The binder covers a mixed surface of helices, strands and loops on YwlE, a low molecular weight protein-tyrosine-phosphatase from Eubacteriales. The patch combines aromatic and aliphatic side chains, acidic groups and a stretch of accessible backbone.

Target sequence: MEQIIFICTGNTCRSPMAEGLFRAHNGEEKTGLTAASAGLYTENGLPASANAVAAAGERGADISAHRSQQLTAEMAENAKYLVCMTGSHYDRLCELFPDCADKIFTLLPEDISDPFGGDLATYRRSAAEIDKGVQAVIKNLSR

Starting design, a 90-residue minibinder: RLSRREQRRLIEETLRLARENAREIREKLSLLGPGQRTQAILKLSDGSTGYAHIYQSEDDYIVITRVVVRDREGNEIAREDGLNYLISPQ

In silico complex, binder last:
């Protein structure tokens, strides 16, 4: 089963919400892809931030069991798509994995706002941006 | 280390190949929305690889904003940023 992997820095805020929202919209059934998420600079096993869990939960996505993982070359090579939350994530991913260039794209034209260090309202804003991008990706990849 | 002239030639070859392969590039971009960024990978005549950074505009132009060229070992040997190279709809 081919994967779609959502990428942010720490895999505790934005990309876990994207993974959860993809599943909540039945993205796996609609696209035939398995959702995952990973971080560019993180350690394995960190939980999603409490505010990410809450904000995603308000939109029907349960990410309470999420544990962070560091993106590896093997993961990138095996994935069908690598979807970045920001242009900076996109630039860094293109530098790290040039052989994966044709599967790397940004979730939206604009950067997903970084909620790190913010309150629940800040996470809700990022979740809304992510939800818009995730629904568009599901629509485009399910054709 | 390549001269500026040699680097320019590789950038120009990458742009020409992108134009020649516009149909395939549009097929790739059709899986994305306007403004979402990705890359086209183009094999150059000297065996190096050109990476054109692309998006589709609202009016269906392919926009190339950056070209990076890497040799067979993956080393960056040429780069042009800040491009606004347009390939018109067909």
């Amino acid at each position: 089963m081919e994967q779609i992997i959502f990428i942010c820095t720490g895999n505790t805020c934005r990309s876990p919400m994207a993974e959860g929202l993809f599943r909540a919209h039945n993205g796996e059934e609609k696209t035939g892809l398995t959702a995952a998420s990973a971080g560019l600079y993180t350690e394995n096993g960190l939980p999603a931030s409490a505010n990410a869990v809450a904000a995603a939960g308000e939109r029907g996505a349960d990410i309470s069991a999420h544990r962070s993982q560091q993106l590896t070359a093997e993961m990138a090579e095996n994935a069908k798509y690598l979807v970045c939350m920001t242009g900076s994530h996109y630039d860094r991913l293109c530098e790290l994995f040039p052989d994966c260039a044709d599967k790397i794209f940004t979730l939206l034209p604009e950067d997903i706002s970084d909620p790190f260090g913010g309150d629940l309202a800040t996470y809700r804003r990022s979740a809304a941006e992510i939800d818009k991008g995730v629904q568009a990706v599901i629509k485009n990849l399910s054709r | 280390r390549l001269s500026r002239r040699e680097q320019r030639r590789l950038i120009e070859e990458t742009l020409r190949l992108a134009r020649e392969n516009a149909r395939e590039i549009r097929e790739k971009l059709s899986l994305l929305g306007p403004g979402q960024r990705t890359q086209a990978i183009l094999k150059l005549s000297d065996g190096s690889t050109g990476y054109a950074h692309i998006y589709q505009s609202e009016d269906d132009y392919i926009v190339i904003t950056r070209v990076v060229v890497r040799d067979r070992e993956g080393n960056e040997i040429a780069r042009e940023d800040g491009l606004n190279y347009l390939i018109s709809p067909q």

On the target, the site runs from Y90, D91 and C94, past P98, A101 and D102, along the I104–T106 strand and its following loop, and out to the C-terminal R143. All structures and outcomes here are model predictions, and none comes from an experiment. Each mutant carries one binder swap and is compared with the working design, the best one so far.

## Mutant 1: Q39L

Our model suggests that Q39L severely hinders recognition of the target. Q39, on the binder's first strand, rests against target C94 and A101, whereas the leucine version cannot be placed reliably. Leucine branches closer to the backbone than glutamine does and may fit this space poorly.

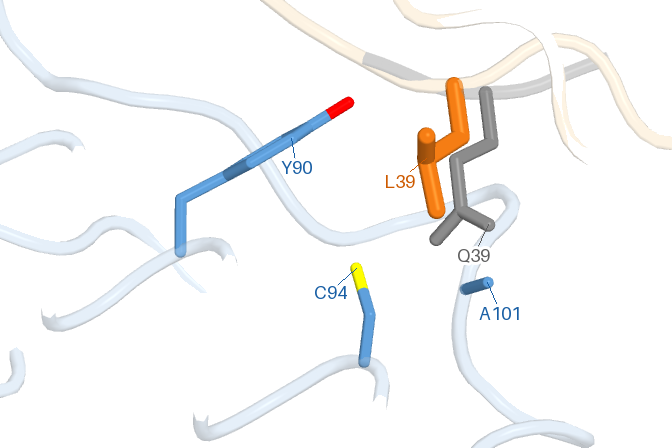
Q39L with target Y90, C94 and A101, showing the old side chain in gray, the new one in orange and target residues in blue. Each close-up shows one of several predicted models, with close polar atoms joined by dashes; some don't hold up in repeat predictions, and the text doesn't count them.

## Mutant 2: G33N

The way I read the prediction, G33N is a gain for binding. G33 sits in the loop after the binder's first helix and only grazes target N140. Asparagine forms a hydrogen bond to that residue, plausibly giving the loop an extra polar anchor. G33N joins the working design.

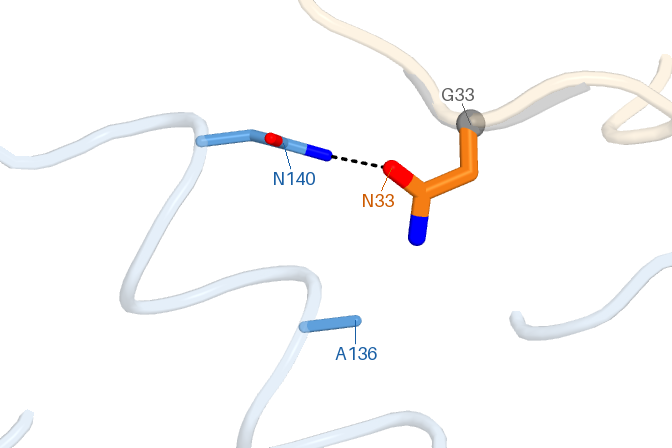
G33N with target A136 and N140.

## Mutant 3: R70K

Carrying R70K, the binder is predicted to be far weaker than the working design. R70, on the third strand, lies against target P98, and with lysine the model finds no dependable binding mode. The positive charge is preserved, so arginine's reach or flat guanidinium group may be what matters.

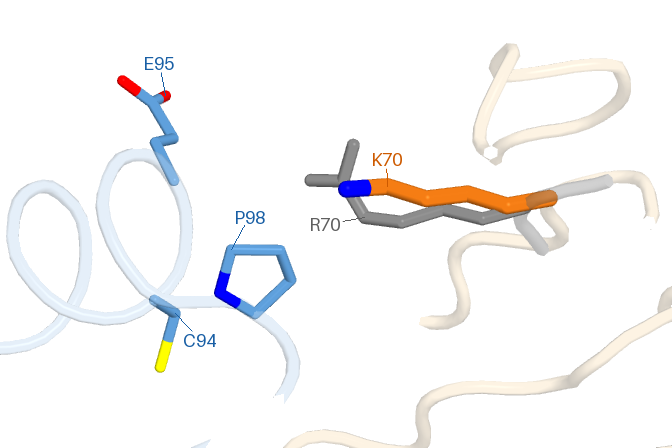
R70K with target C94, E95 and P98.

## Mutant 4: H53V

Here's what H53V does in the model: it lowers affinity sharply. H53, on the second strand, hydrogen-bonds to target Y90 and nestles against Y90 and C94. The mutant's placement is uncertain, perhaps because valine's side chain is shorter and cannot form that bond.

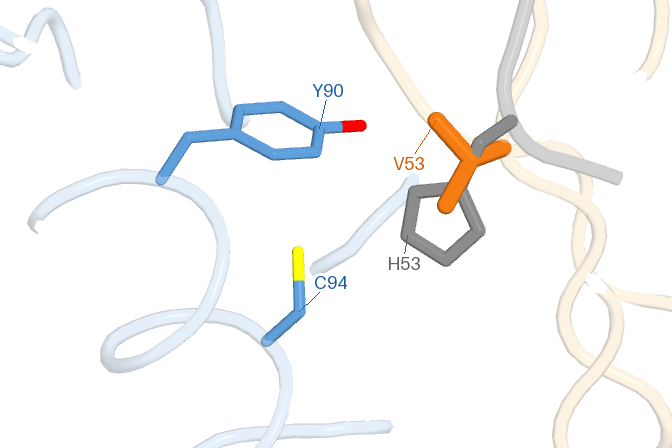
H53V with target Y90 and C94.

## Mutant 5: Q39D

In the presence of Q39D, predicted binding appears greatly diminished. Glutamine's contacts with target C94 and A101 give way to an unreliable complex. Aspartate branches early, as leucine does, and would also bring a charge against largely nonpolar neighbours.

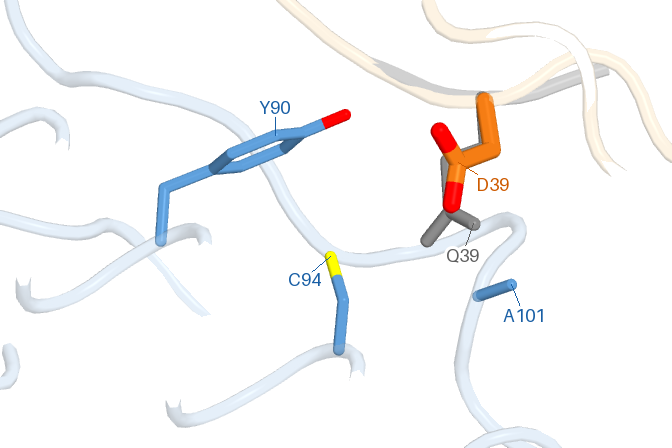
Q39D laid onto the working design's pose, with target Y90, C94 and A101.

## Mutant 6: R70D

Our model suggests that R70D strongly hinders recognition of the target. Arginine reaches target P98, but the aspartate mutant has no well-defined docking position. Together with the lysine result, this points to a need for arginine's shape, although the reversed charge could add a penalty.

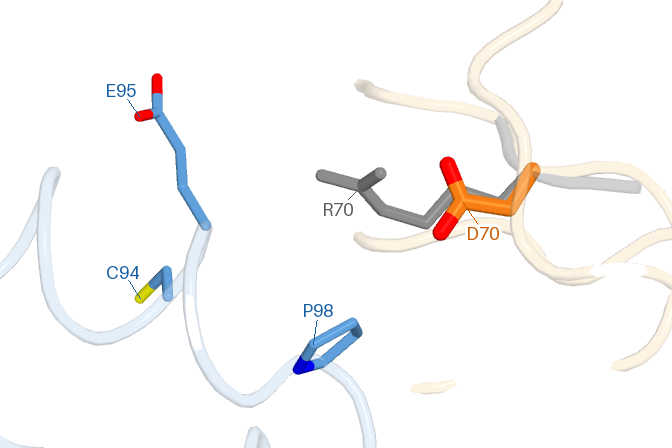
R70D superimposed on the working design's pose, with target C94, E95 and P98.

## Mutant 7: S88P

As I see it, S88P is a gain for predicted binding. Neither serine nor proline makes lasting contact with the target from this loop near the binder's C terminus, so the contacts do not explain the result. Proline might help by restricting the backbone. S88P is carried forward alongside G33N.

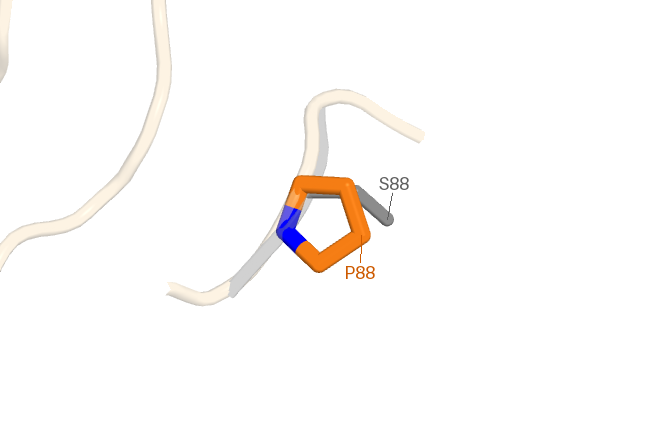
S88P, with no target residue close enough to be drawn.

## Mutant 8: R37H

With R37H, the binder is expected to be much weaker than the working design. Loop residue R37 leans on target Y90 while its backbone hydrogen-bonds with target T106. The histidine mutant yields no trustworthy complex. Its short, rigid side chain may fail to replace arginine against Y90 and unsettle the backbone pairing.

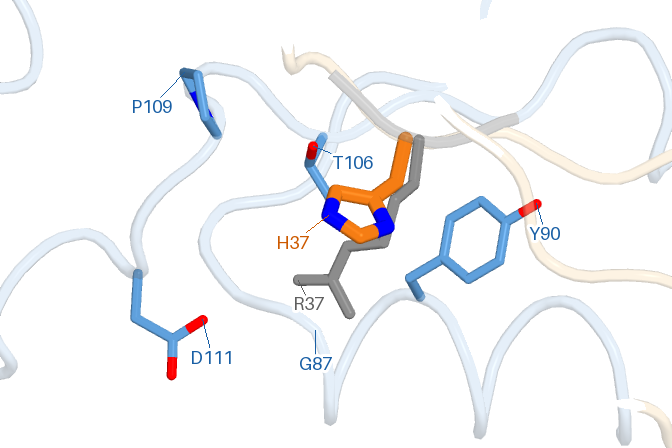
R37H with target G87, Y90, T106, P109 and D111.

## Mutant 9: Q39Y

Here's what Q39Y does to this binder: it cuts computed affinity steeply. Where glutamine fits against target C94 and A101, tyrosine leaves the binding mode unresolved. Its ring is probably too bulky, consistent with limited room at this position.

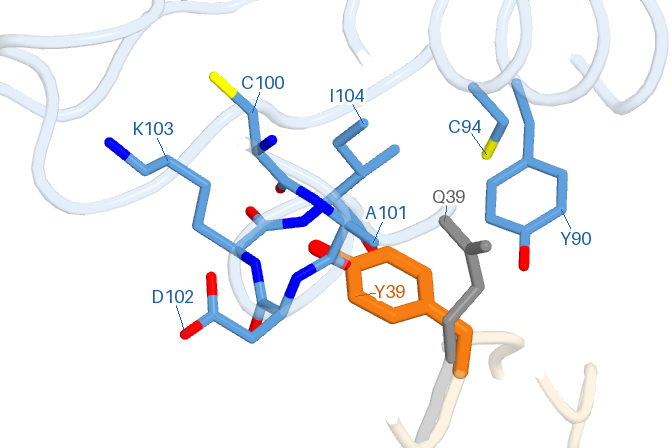
Q39Y laid onto the working design's pose, with target residues including Y90, C94, A101 and I104.

## Mutant 10: Q36L

With Q36L in place, modelled binding appears much reduced. Q36 reaches from the binder's loop to hydrogen-bond with the backbone of target T106 and L107, while lying against L107 and L108. The mutant cannot be docked with confidence. Leucine could suit those nonpolar side chains, but it lacks the amide that seems to secure this spot.

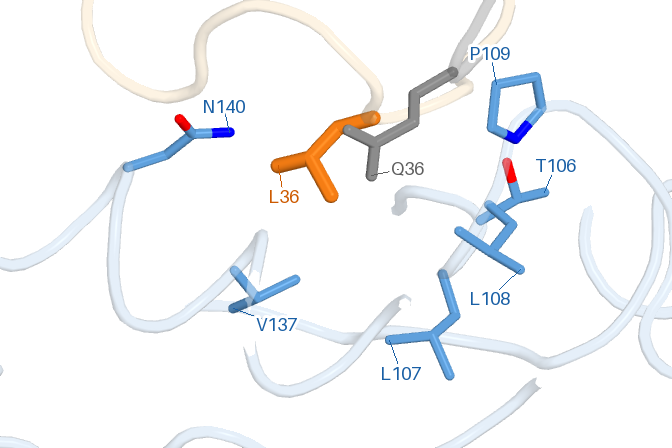
Q36L with target T106, L107, L108, P109, V137 and N140.

## Mutant 11: I41H

Our model suggests that I41H hinders recognition of the target. I41, on the first strand, sits against target A101 and D102, and histidine trades that packing for a hydrogen bond to D102. Elsewhere, binder K28 gains a salt bridge with D102, while binder S30 loses its backbone hydrogen bond to target R143. The new polar contacts apparently do not repay the losses.

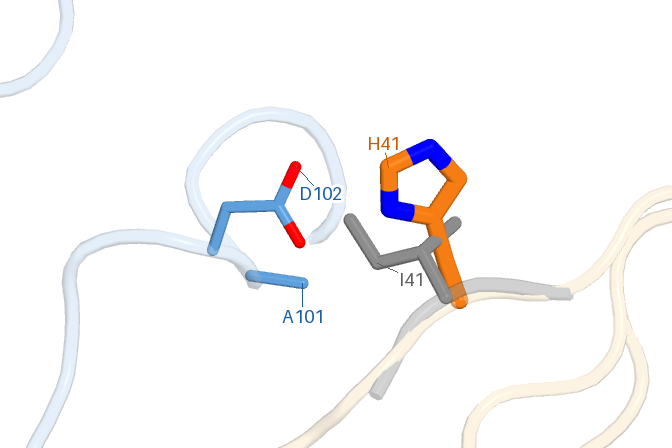
I41H with target A101 and D102.

## Mutant 12: L31N

The way I read the model, L31N is a large loss for binding. L31, at the end of the first helix, only brushes target Y81, N140 and L141. N31 makes a backbone hydrogen bond to N140, but the bond from binder S30 to target R143 disappears. Even light nonpolar contact may help position this helix end.

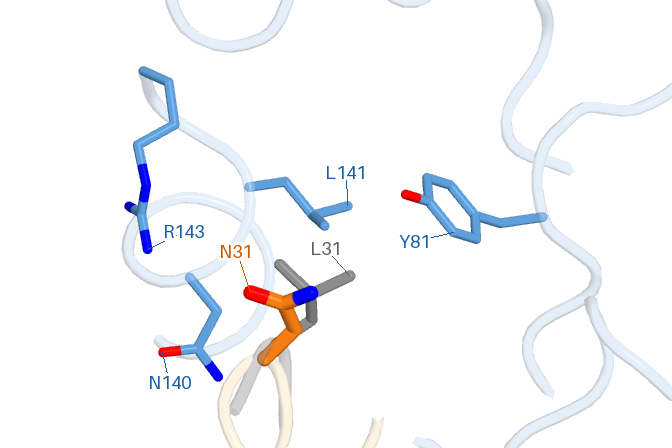
L31N with target Y81, N140, L141 and R143.

## Mutant 13: S30P

Carrying S30P, the binder is predicted to hold the target far more weakly than the working design does. S30 hydrogen-bonds through its backbone to target R143, and the proline mutant has no settled position on the target. Proline lacks a backbone NH and probably distorts the last turn of the first helix.

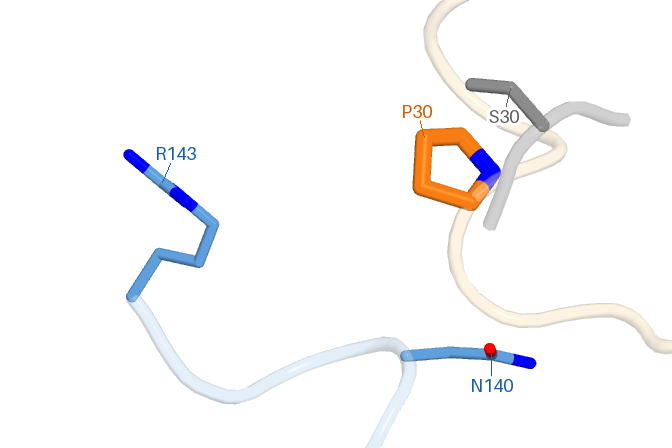
S30P with target N140 and R143.

## Mutant 14: K28L

Here's what K28L does: it greatly lowers predicted affinity. K28, in the first helix, touches target D102 and hydrogen-bonds to its backbone, while leucine keeps only the touch. Binder L31 settles against target Y81, but binder S30 loses its bond to target R143. A long, positive side chain likely suits acidic D102 better.

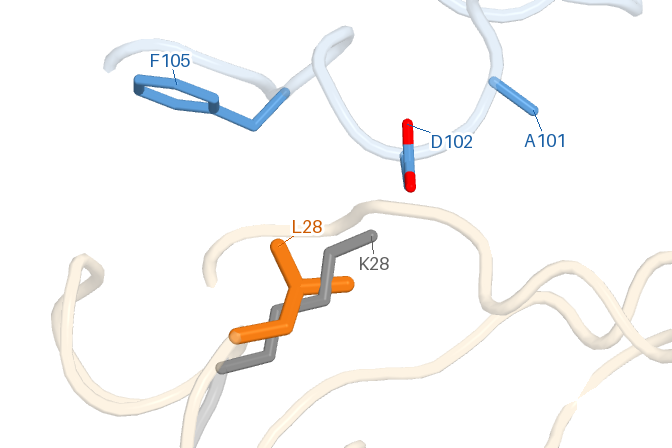
K28L with target A101, D102 and F105.

## Mutant 15: T38F

In the presence of T38F, computed binding appears severely diminished. T38, on the first strand, hydrogen-bonds to the backbone of target I104, rests on F105 and bonds through its own backbone to Y90. No convincing complex emerges with phenylalanine, which removes the hydroxyl and probably crowds the target's strand.

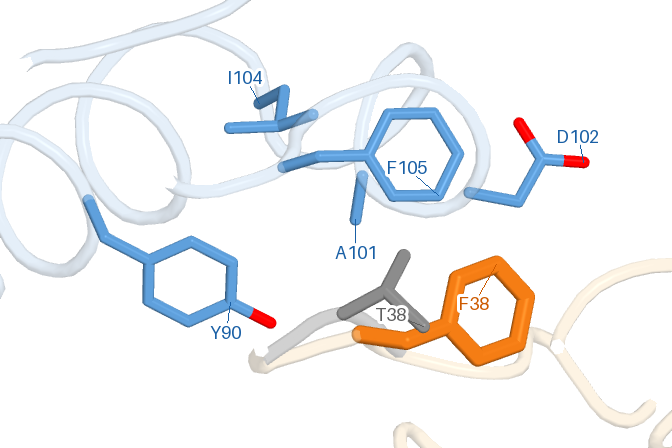
T38F with target Y90, A101, D102, I104 and F105.

## Mutant 16: Q39A

Our model suggests that Q39A greatly enhances recognition of the target. Alanine gives up glutamine's contact with target C94, keeps the one with A101 and gains a backbone hydrogen bond to Y90. A methyl group may let the strand seat more closely, which would also explain why the larger leucine, aspartate and tyrosine fare badly. Q39A enters the working design.

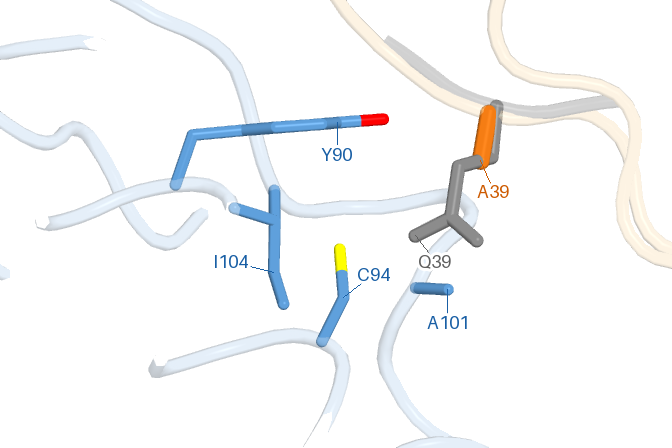
Q39A with target Y90, C94, A101 and I104.

## The final design

The best of the series is G33N/Q39A/S88P, which ranks far above the start and has a confidently predicted interface.

Final sequence: RLSRREQRRLIEETLRLARENAREIREKLSLLNPGQRTAAILKLSDGSTGYAHIYQSEDDYIVITRVVVRDREGNEIAREDGLNYLIPPQ

In this complex, binder L31 lies against target L141 and binder R37 forms a salt bridge with target D91, while binder K28 touches target D102 without its original hydrogen bond. These shifts cannot be assigned to a single swap.

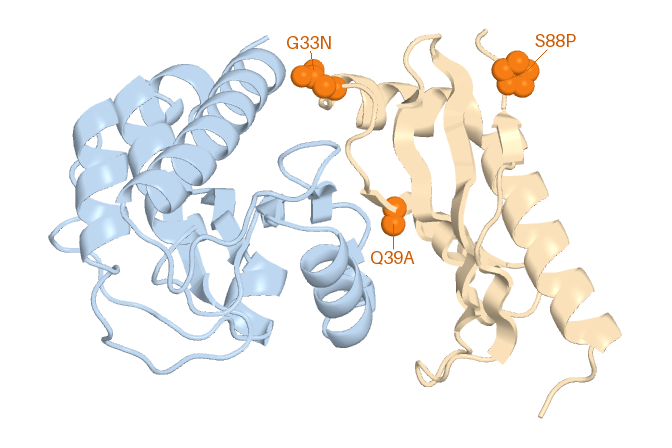
The whole final complex, with the target in pale blue, the binder in pale orange and the side chains changed by G33N/Q39A/S88P as orange spheres.

## What this target wants

The predictions favor an interface built around binder positions 36–39. Glutamine at 36 and threonine at 38 offer polar groups to the target's backbone along I104–L107. Arginine at 37 meets target Y90 and D91, and a small alanine at 39 fits against A101 while its backbone reaches Y90.

Around this core, they favor histidine at 53 for target Y90 and C94, arginine at 70 for P98, nonpolar isoleucine at 41 for A101 and D102, and lysine at 28 beside D102. Near the target's C terminus, they prefer serine at 30, nonpolar leucine at 31 and a hydrogen-bonding asparagine at 33. Proline at 88 is favored without any steady contact. Binder Y51 lies against target P98 and A101, and binder R66 pairs with target D91, but neither is varied here.

The predictions argue against bulky or early-branching side chains at 39, nonpolar replacements at 28, 36, 38 and 53, polar ones at 31 and 41, shorter substitutes for arginine at 37 and 70, and proline in the helix at 30.